# Nanobody mutations at a helical face of a Thermoproteus PaREP1 protein

The target is a PaREP1 domain containing protein from Thermoproteus, possibly a single domain of it: MVCERWERLMQQAERQGNKGKALEFKEKLVECLVYQTRSLVAERRLDEAEALIKQGRDVAKKYGIEELSFHLDLAEREIKAIRERRAKATAQSS

The starting design is a 122-residue nanobody: QVQLQESGGGLVQAGGSLRLSCAASGTSLRFYTVGWYRQAPGKERELVAGITSFGRIKYADSVKGRFTISRDNAKNTVYLQMNSLKPEDTAVYYCAVSLLSFFGPDDFFLYWGQGTQVTVSS

The site is almost entirely helical. One stretch of the target supplies L23, K26, E27, K28, V30, E31, V34, Y35 and R38; another supplies the loop residue I65, then E66, E67, F70, H71 and L74. Glutamates thus lie among hydrophobic and aromatic side chains.

All structures and binding effects here come from computation, with no measurement behind them. Numbering is sequential along each chain, not by an antibody scheme. Mutations are always in the binder, and each mutant is built on and compared with the working design, the best so far.

## CDR3 and the neighbouring loops

The first mutant is F31T/R56D/L99G/G104P. In the starting design, F31 lies against target E66, E67 and F70, R56 forms a salt bridge with target E27, and L99 covers target V34, Y35, R38 and H71; G104 has no stable contact. Predicted affinity decreases sharply, and no reliable pose emerges. Lost hydrophobic surface and an aspartate facing E27 are both plausible causes.

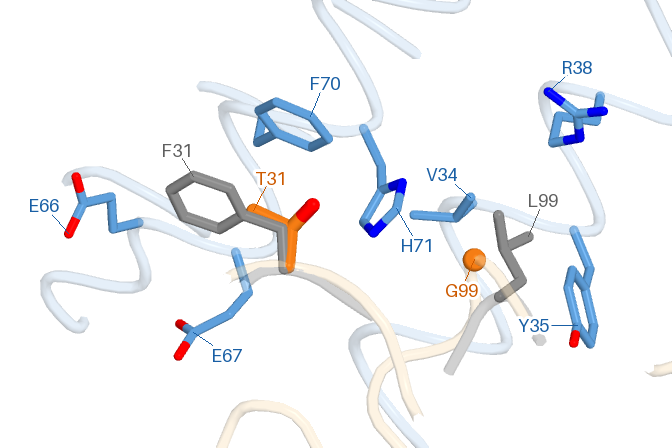
L99G and F31T laid onto the earlier pose near target V34, Y35, F70 and H71, with old side chains gray, new ones orange and target residues blue. Here and below, any dashes link polar atoms that lie close in one sampled model; the text follows the consensus of the predictions, so the two can differ.

L99V/D107S/L110Q shortens the leucine on target V34, Y35, R38 and H71 and changes two CDR3 residues without lasting contacts. The combination is predicted to be harmless, with no gain, so the starting design stays. V99 keeps V34 and R38, suggesting that a smaller hydrophobic residue can serve here.

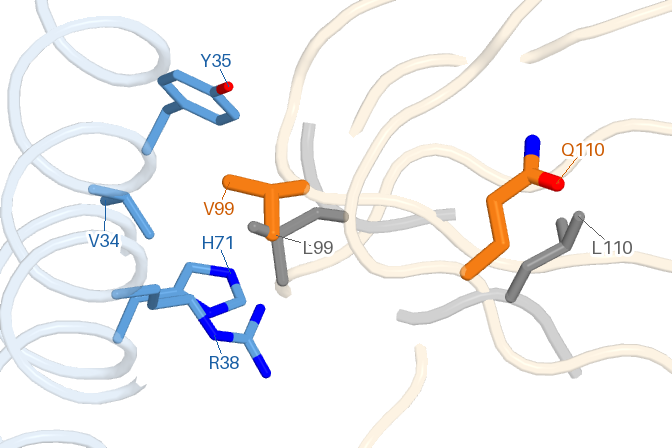
L99V and L110Q with target V34, Y35, R38 and H71.

In F31L/Y32E/S53R, the mutations replace the ring on target E66, E67 and F70, the tyrosine on target F70 and H71, and a serine that grazes target E67. This is a poorer predicted binder. L31 keeps the old contacts, E32 hydrogen-bonds to H71, and R53 gains a salt bridge with target E31. These polar gains may not repay the packing lost by binder residues 32 and 100.

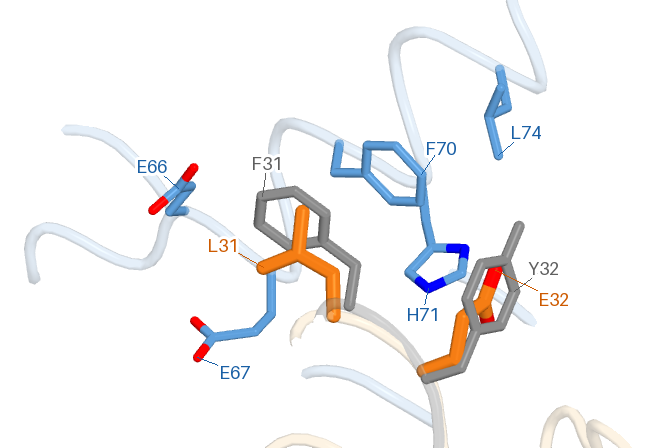
F31L and Y32E beside target E66, E67, F70 and H71.

D107S alone removes a CDR3 charge that makes no persistent contact with the target. Predicted affinity is essentially unchanged, and the mutation is not kept. The serine makes no such contact either.

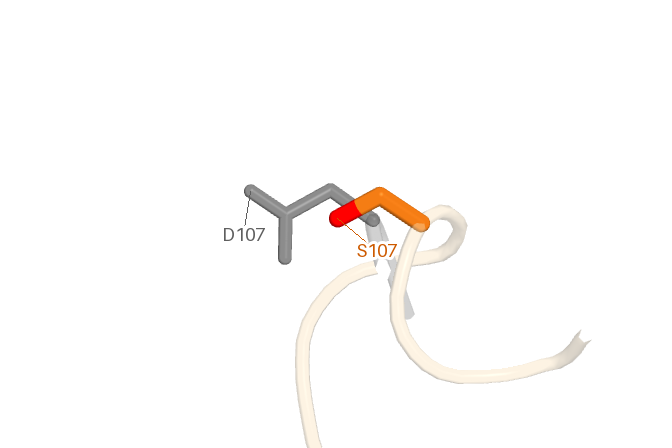
D107S, with no target residue close enough to draw.

S28R/S98G/L99F/F102S puts a ring in place of the leucine on target V34, Y35, R38 and H71; the other three original residues have no regular partners. Predicted affinity increases, and this becomes the working design. F99 packs against target E31, V34, Y35 and R38, while binder R30 adds a salt bridge with target E67 and binder L110 reaches R38. The broader interface may explain the gain, but no single mutation can be credited.

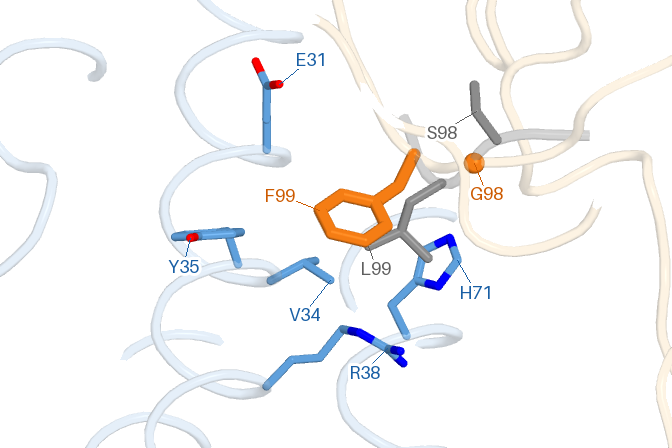
L99F and S98G with target E31, V34, Y35, R38 and H71.

## CDR1 at F70 and CDR2 at E27

F31L is next tested by itself. The phenylalanine rests on target E66, E67 and F70, with a backbone hydrogen bond to target H71. The swap is predicted to be harmful. Leucine retains all these partners, and although binder L110 leaves target R38, other contacts form, so the contacts give no clear explanation. A branched side chain may fit this surface less well.

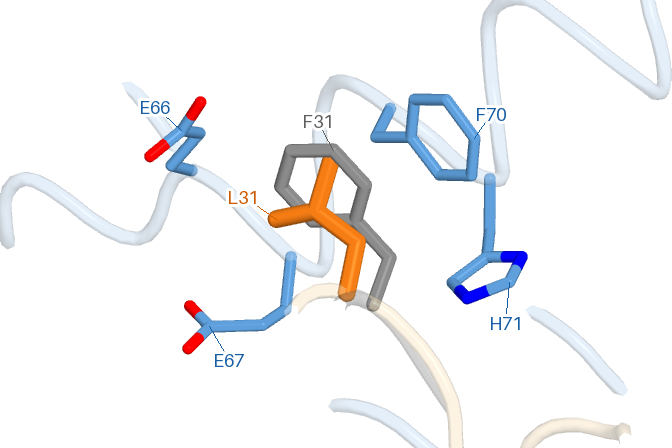
F31L against target E66, E67, F70 and H71.

R30L/F54L/R56G/L100A touches all three loops. R30 pairs with target E66 and E67, R56 pairs with target E27, and L100 contacts target E31. F54 sits among target L23, K26, E27, V30, I65 and E67. The mutant is a much poorer predicted binder and cannot be placed with confidence. Removing two arginines from an acidic site is a likely contributor.

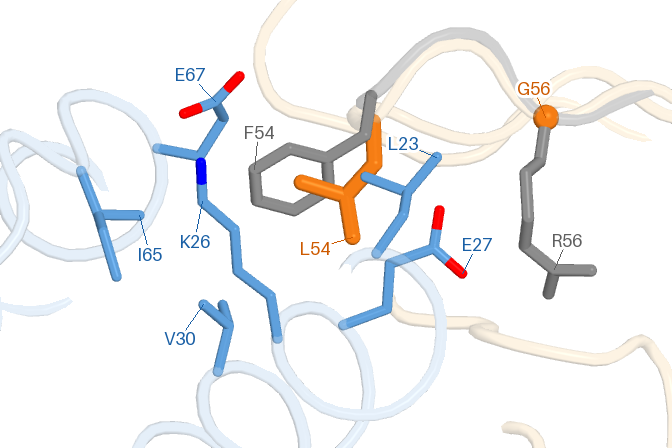
F54L and R56G overlaid on the earlier pose, near target L23, K26, E27, V30, I65 and E67.

R56V changes only the CDR2 arginine that lies along target E27 and pairs with its charge. Predicted affinity decreases steeply. Valine has no stable contact, the pose shifts, and binder R30 loses its bridge to target E67. The long, positive side chain at position 56 appears to anchor the nanobody in a way a short, neutral one cannot.

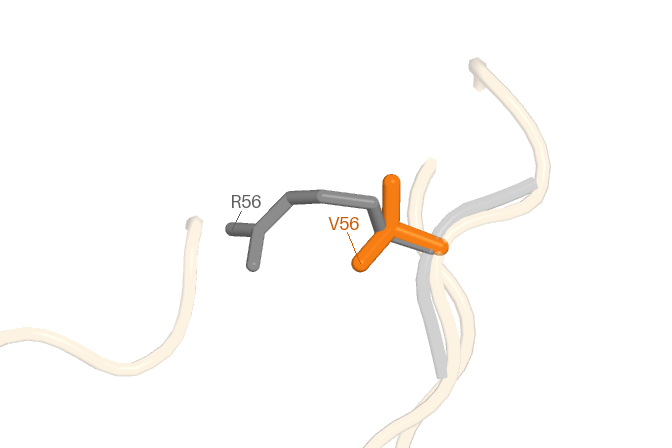
R56V, with the old binder laid onto the new pose and no target residue near enough to show.

F31Y/Y32R/F54W/L100I alters the two CDR1 rings on target F70, the CDR2 ring between target L23 and I65, and the leucine on target E31. Together the mutations are predicted to be very harmful, leaving no dependable pose. The larger rings may crowd the interface, or arginine may replace the tyrosine's packing poorly.

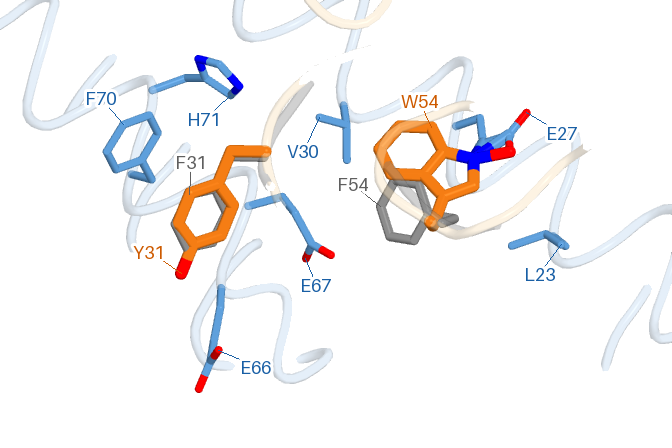
F54W and F31Y with target L23, E27, V30, E66, E67, F70 and H71.

F54S/F103M/L110Q removes that CDR2 ring, along with the leucine on target R38; F103 has no consistent partner. Predicted affinity stays about level, and the working design is retained. The pose shifts, with S54 out of steady contact and Q110 touching target L74 and hydrogen-bonding to target R77 and E78. These new contacts may compensate, so the result does not show that F54 is dispensable in the original pose.

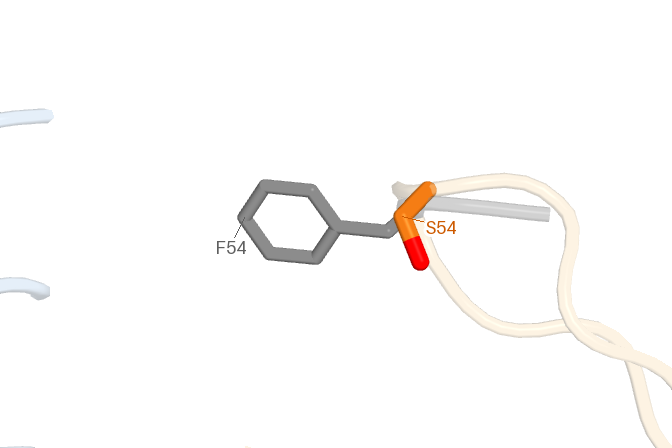
F54S, with the old binder superimposed on the new pose and no target residue within drawing range.

With F31V/Y32D/F54L, both rings on target F70 go, as does the ring beside target L23 and I65. A far poorer predicted binder results, with no trustworthy pose. Packing is probably weakened in two loops at once, and D32 adds negative charge toward an acidic face.

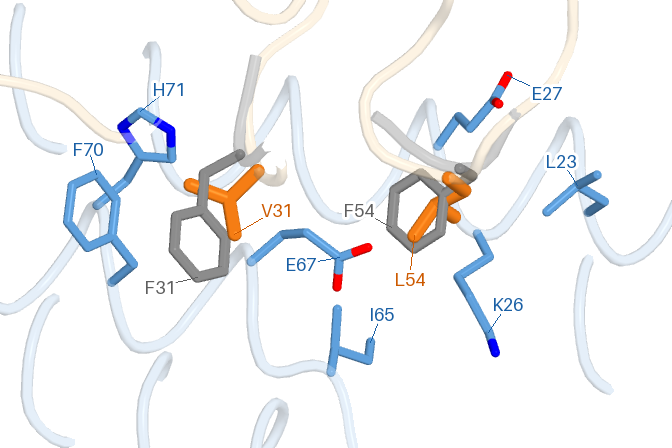
F54L and F31V near target L23, K26, E27, I65, F70 and H71.

## Around target E31 and V34

F31M/F99V/L100S replaces the ring on target E66, E67 and F70, the ring on target E31, V34, Y35 and R38, and the leucine on E31. The set is predicted to be helpful and becomes the working design. M31 keeps E66, F70 and the backbone bond to target H71. V99 meets target V30, E31, V34 and H71, while S100 only brushes E31. Binder S101 gains a backbone hydrogen bond to E31 and contact with target K28. Smaller side chains may let CDR3 settle closer, though the three effects cannot be separated.

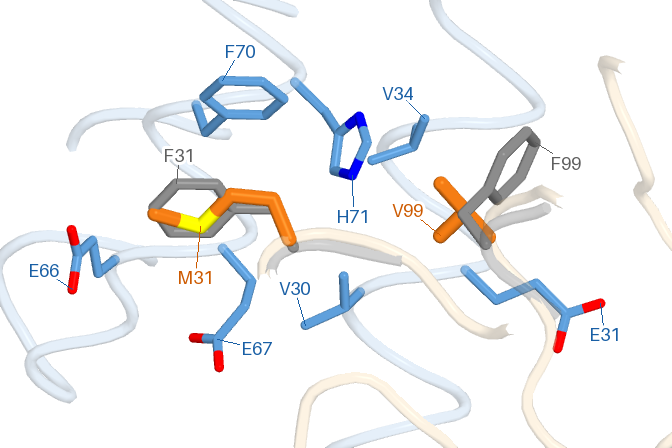
F99V and F31M with target V30, E31, V34, E66, F70 and H71.

Y32D/F54D/R56L/S101M changes the tyrosine on target F70 and H71, the phenylalanine near target L23, the arginine paired with target E27, and the serine hydrogen-bonded to target E31. Predicted affinity decreases greatly, and the pose is uncertain. Losing R56 might suffice, given R56V, and two added aspartates probably compound the loss.

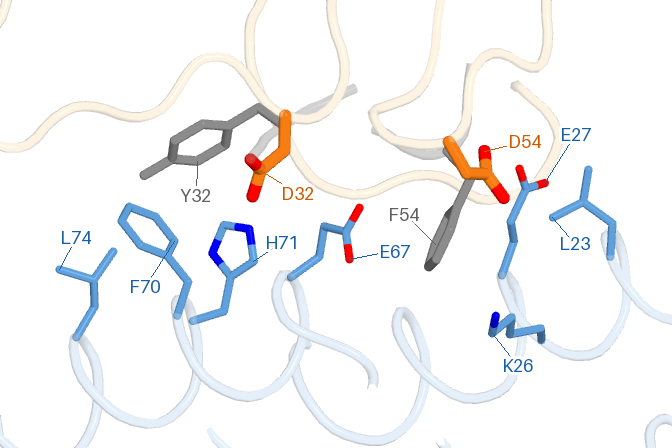
F54D and Y32D placed on the earlier pose, by target L23, K26, E27, F70 and H71.

In M31V/T52Y/S100R, the original methionine lies on target E66 and F70, the threonine hydrogen-bonds to target E27, and the serine skims target E31. The mutant is predicted to be strongly harmful. R100 forms a salt bridge with E31 and V31 still touches F70, but Y52 packs against E27 without the hydrogen bond. That lost bond, the added bulk or the branching at position 31 may outweigh the new charge pair.

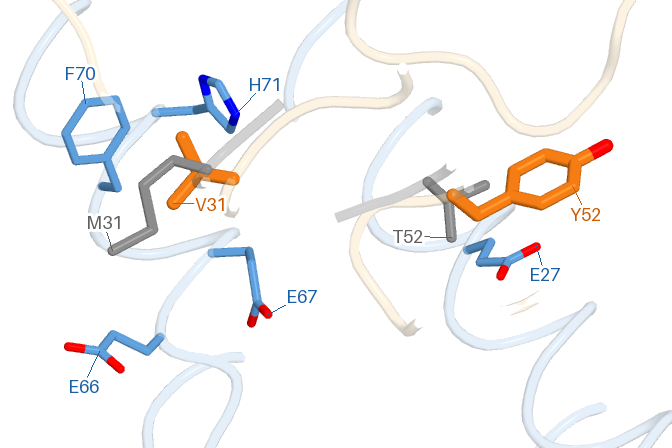
M31V and T52Y with target E27, E66, E67, F70 and H71.

T52V/R56V/S101G/L110I replaces both CDR2 residues bonded to target E27, the serine bonded to target E31, and the leucine on target R38. It is a much poorer predicted binder, for which no convincing pose is found. None of the new side chains can hydrogen-bond to a glutamate, which probably leaves both target acids poorly matched.

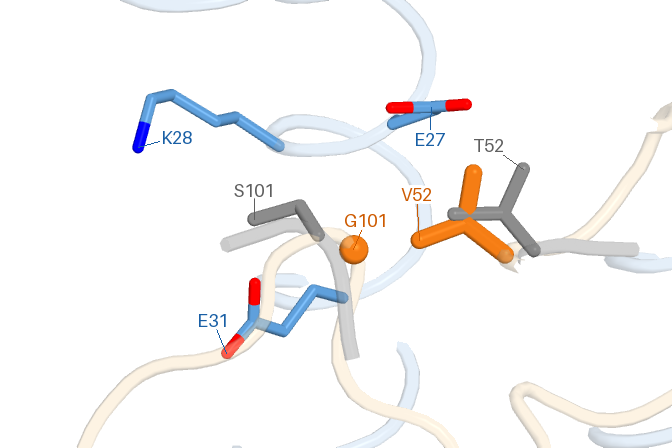
S101G and T52V mapped onto the earlier pose, with target E27, K28 and E31.

D107S returns, now in a design where the aspartate lies close to the like charge of target E31. Predicted affinity increases, and the mutation joins the working design. S107 makes no stable contact, while binder S101 adds packing against E31. Relief of repulsion is the likely reason, and would explain why the same mutation was neutral when D107 had no such neighbour.

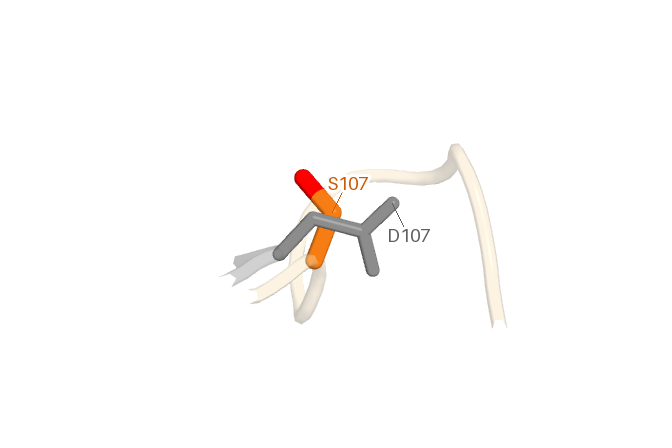
D107S, with no target residue near enough to appear.

T27A/R28K/S101P changes a threonine at the edge of target F70, an arginine now paired with target E66, and the serine that touches target E27 and K28 and hydrogen-bonds to target E31. The drop in predicted affinity is large. A27 and K28 of the binder make no lasting contacts, P101 scarcely reaches E31, and binder F108 loses target E31 and V34. Proline has neither a hydroxyl nor a backbone NH to offer E31, a plausible cause alongside the lost salt bridge.

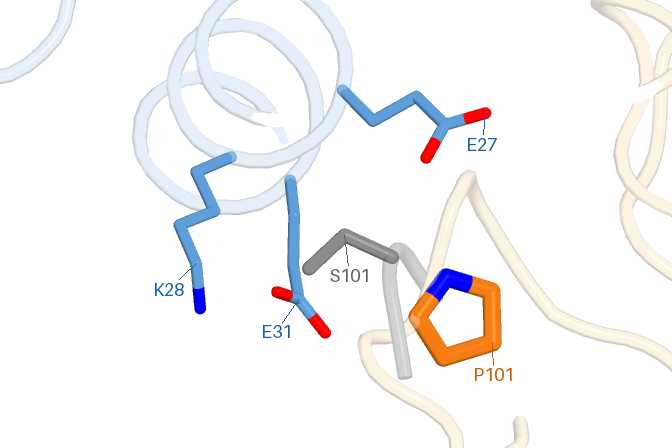
S101P with target E27, K28 and E31.

F54L/V99F/S102D/L110Q alters the ring between target L23 and I65, the valine on target V34 and H71, a serine just touching target E31, and the leucine on target R38. This is predicted to be very harmful. F99 spreads more widely and D102 pairs with target K28, but L54 no longer reaches target V30, I65 or E67, Q110 only grazes R38, and binder F108 loses E31 and V34. The lost packing probably outweighs the gains.

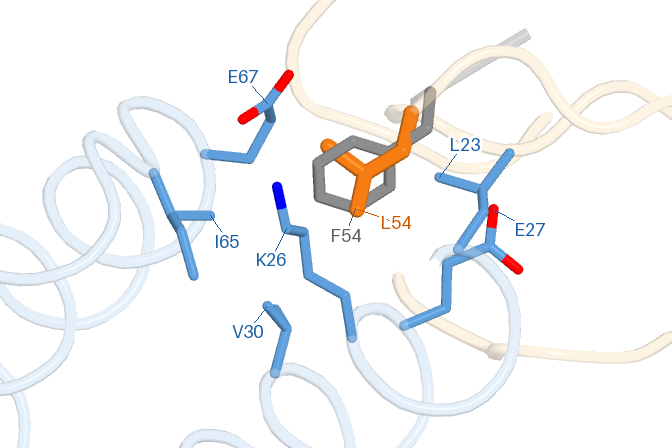
F54L among target L23, K26, E27, V30, I65 and E67.

## What the site favors

The best design carries S28R/F31M/S98G/L99V/L100S/F102S/D107S. It has a confidently modelled interface and is a far better predicted binder than the start.

Its sequence is: QVQLQESGGGLVQAGGSLRLSCAASGTRLRMYTVGWYRQAPGKERELVAGITSFGRIKYADSVKGRFTISRDNAKNTVYLQMNSLKPEDTAVYYCAVGVSSSFGPDSFFLYWGQGTQVTVSS

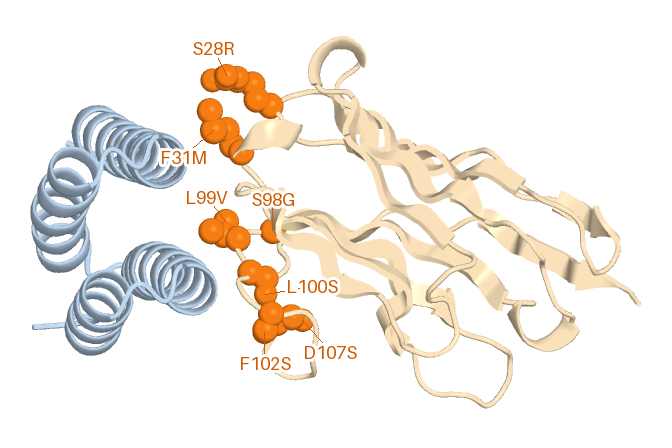
The final complex, with the target pale blue, the binder pale orange and side chains that differ from the start as orange spheres.

The predictions favor positive charge and hydrogen-bond donors facing the target's glutamates. Binder R56 at target E27 has the clearest support, with T52 bonding to the same acid. Binder S101 engages target E31 through side chain and backbone, while binder R28 and R30 pair with target E66.

Hydrophobic packing completes the modelled interface. Target F70 and H71 suit methionine or phenylalanine at binder position 31, beside Y32. Binder F54 spans the patch from target L23 to I65, and binder V99, F108 and L110 share the surface around target V34, Y35, R38 and H71. Evidence for most of these comes from combined mutations.

The predictions argue against removing R56, placing leucine at binder position 31, or leaving an acid near target E31. Less directly, they disfavor replacing Y32, T52 or S101, and giving up packing or hydrogen bonds for an extra salt bridge.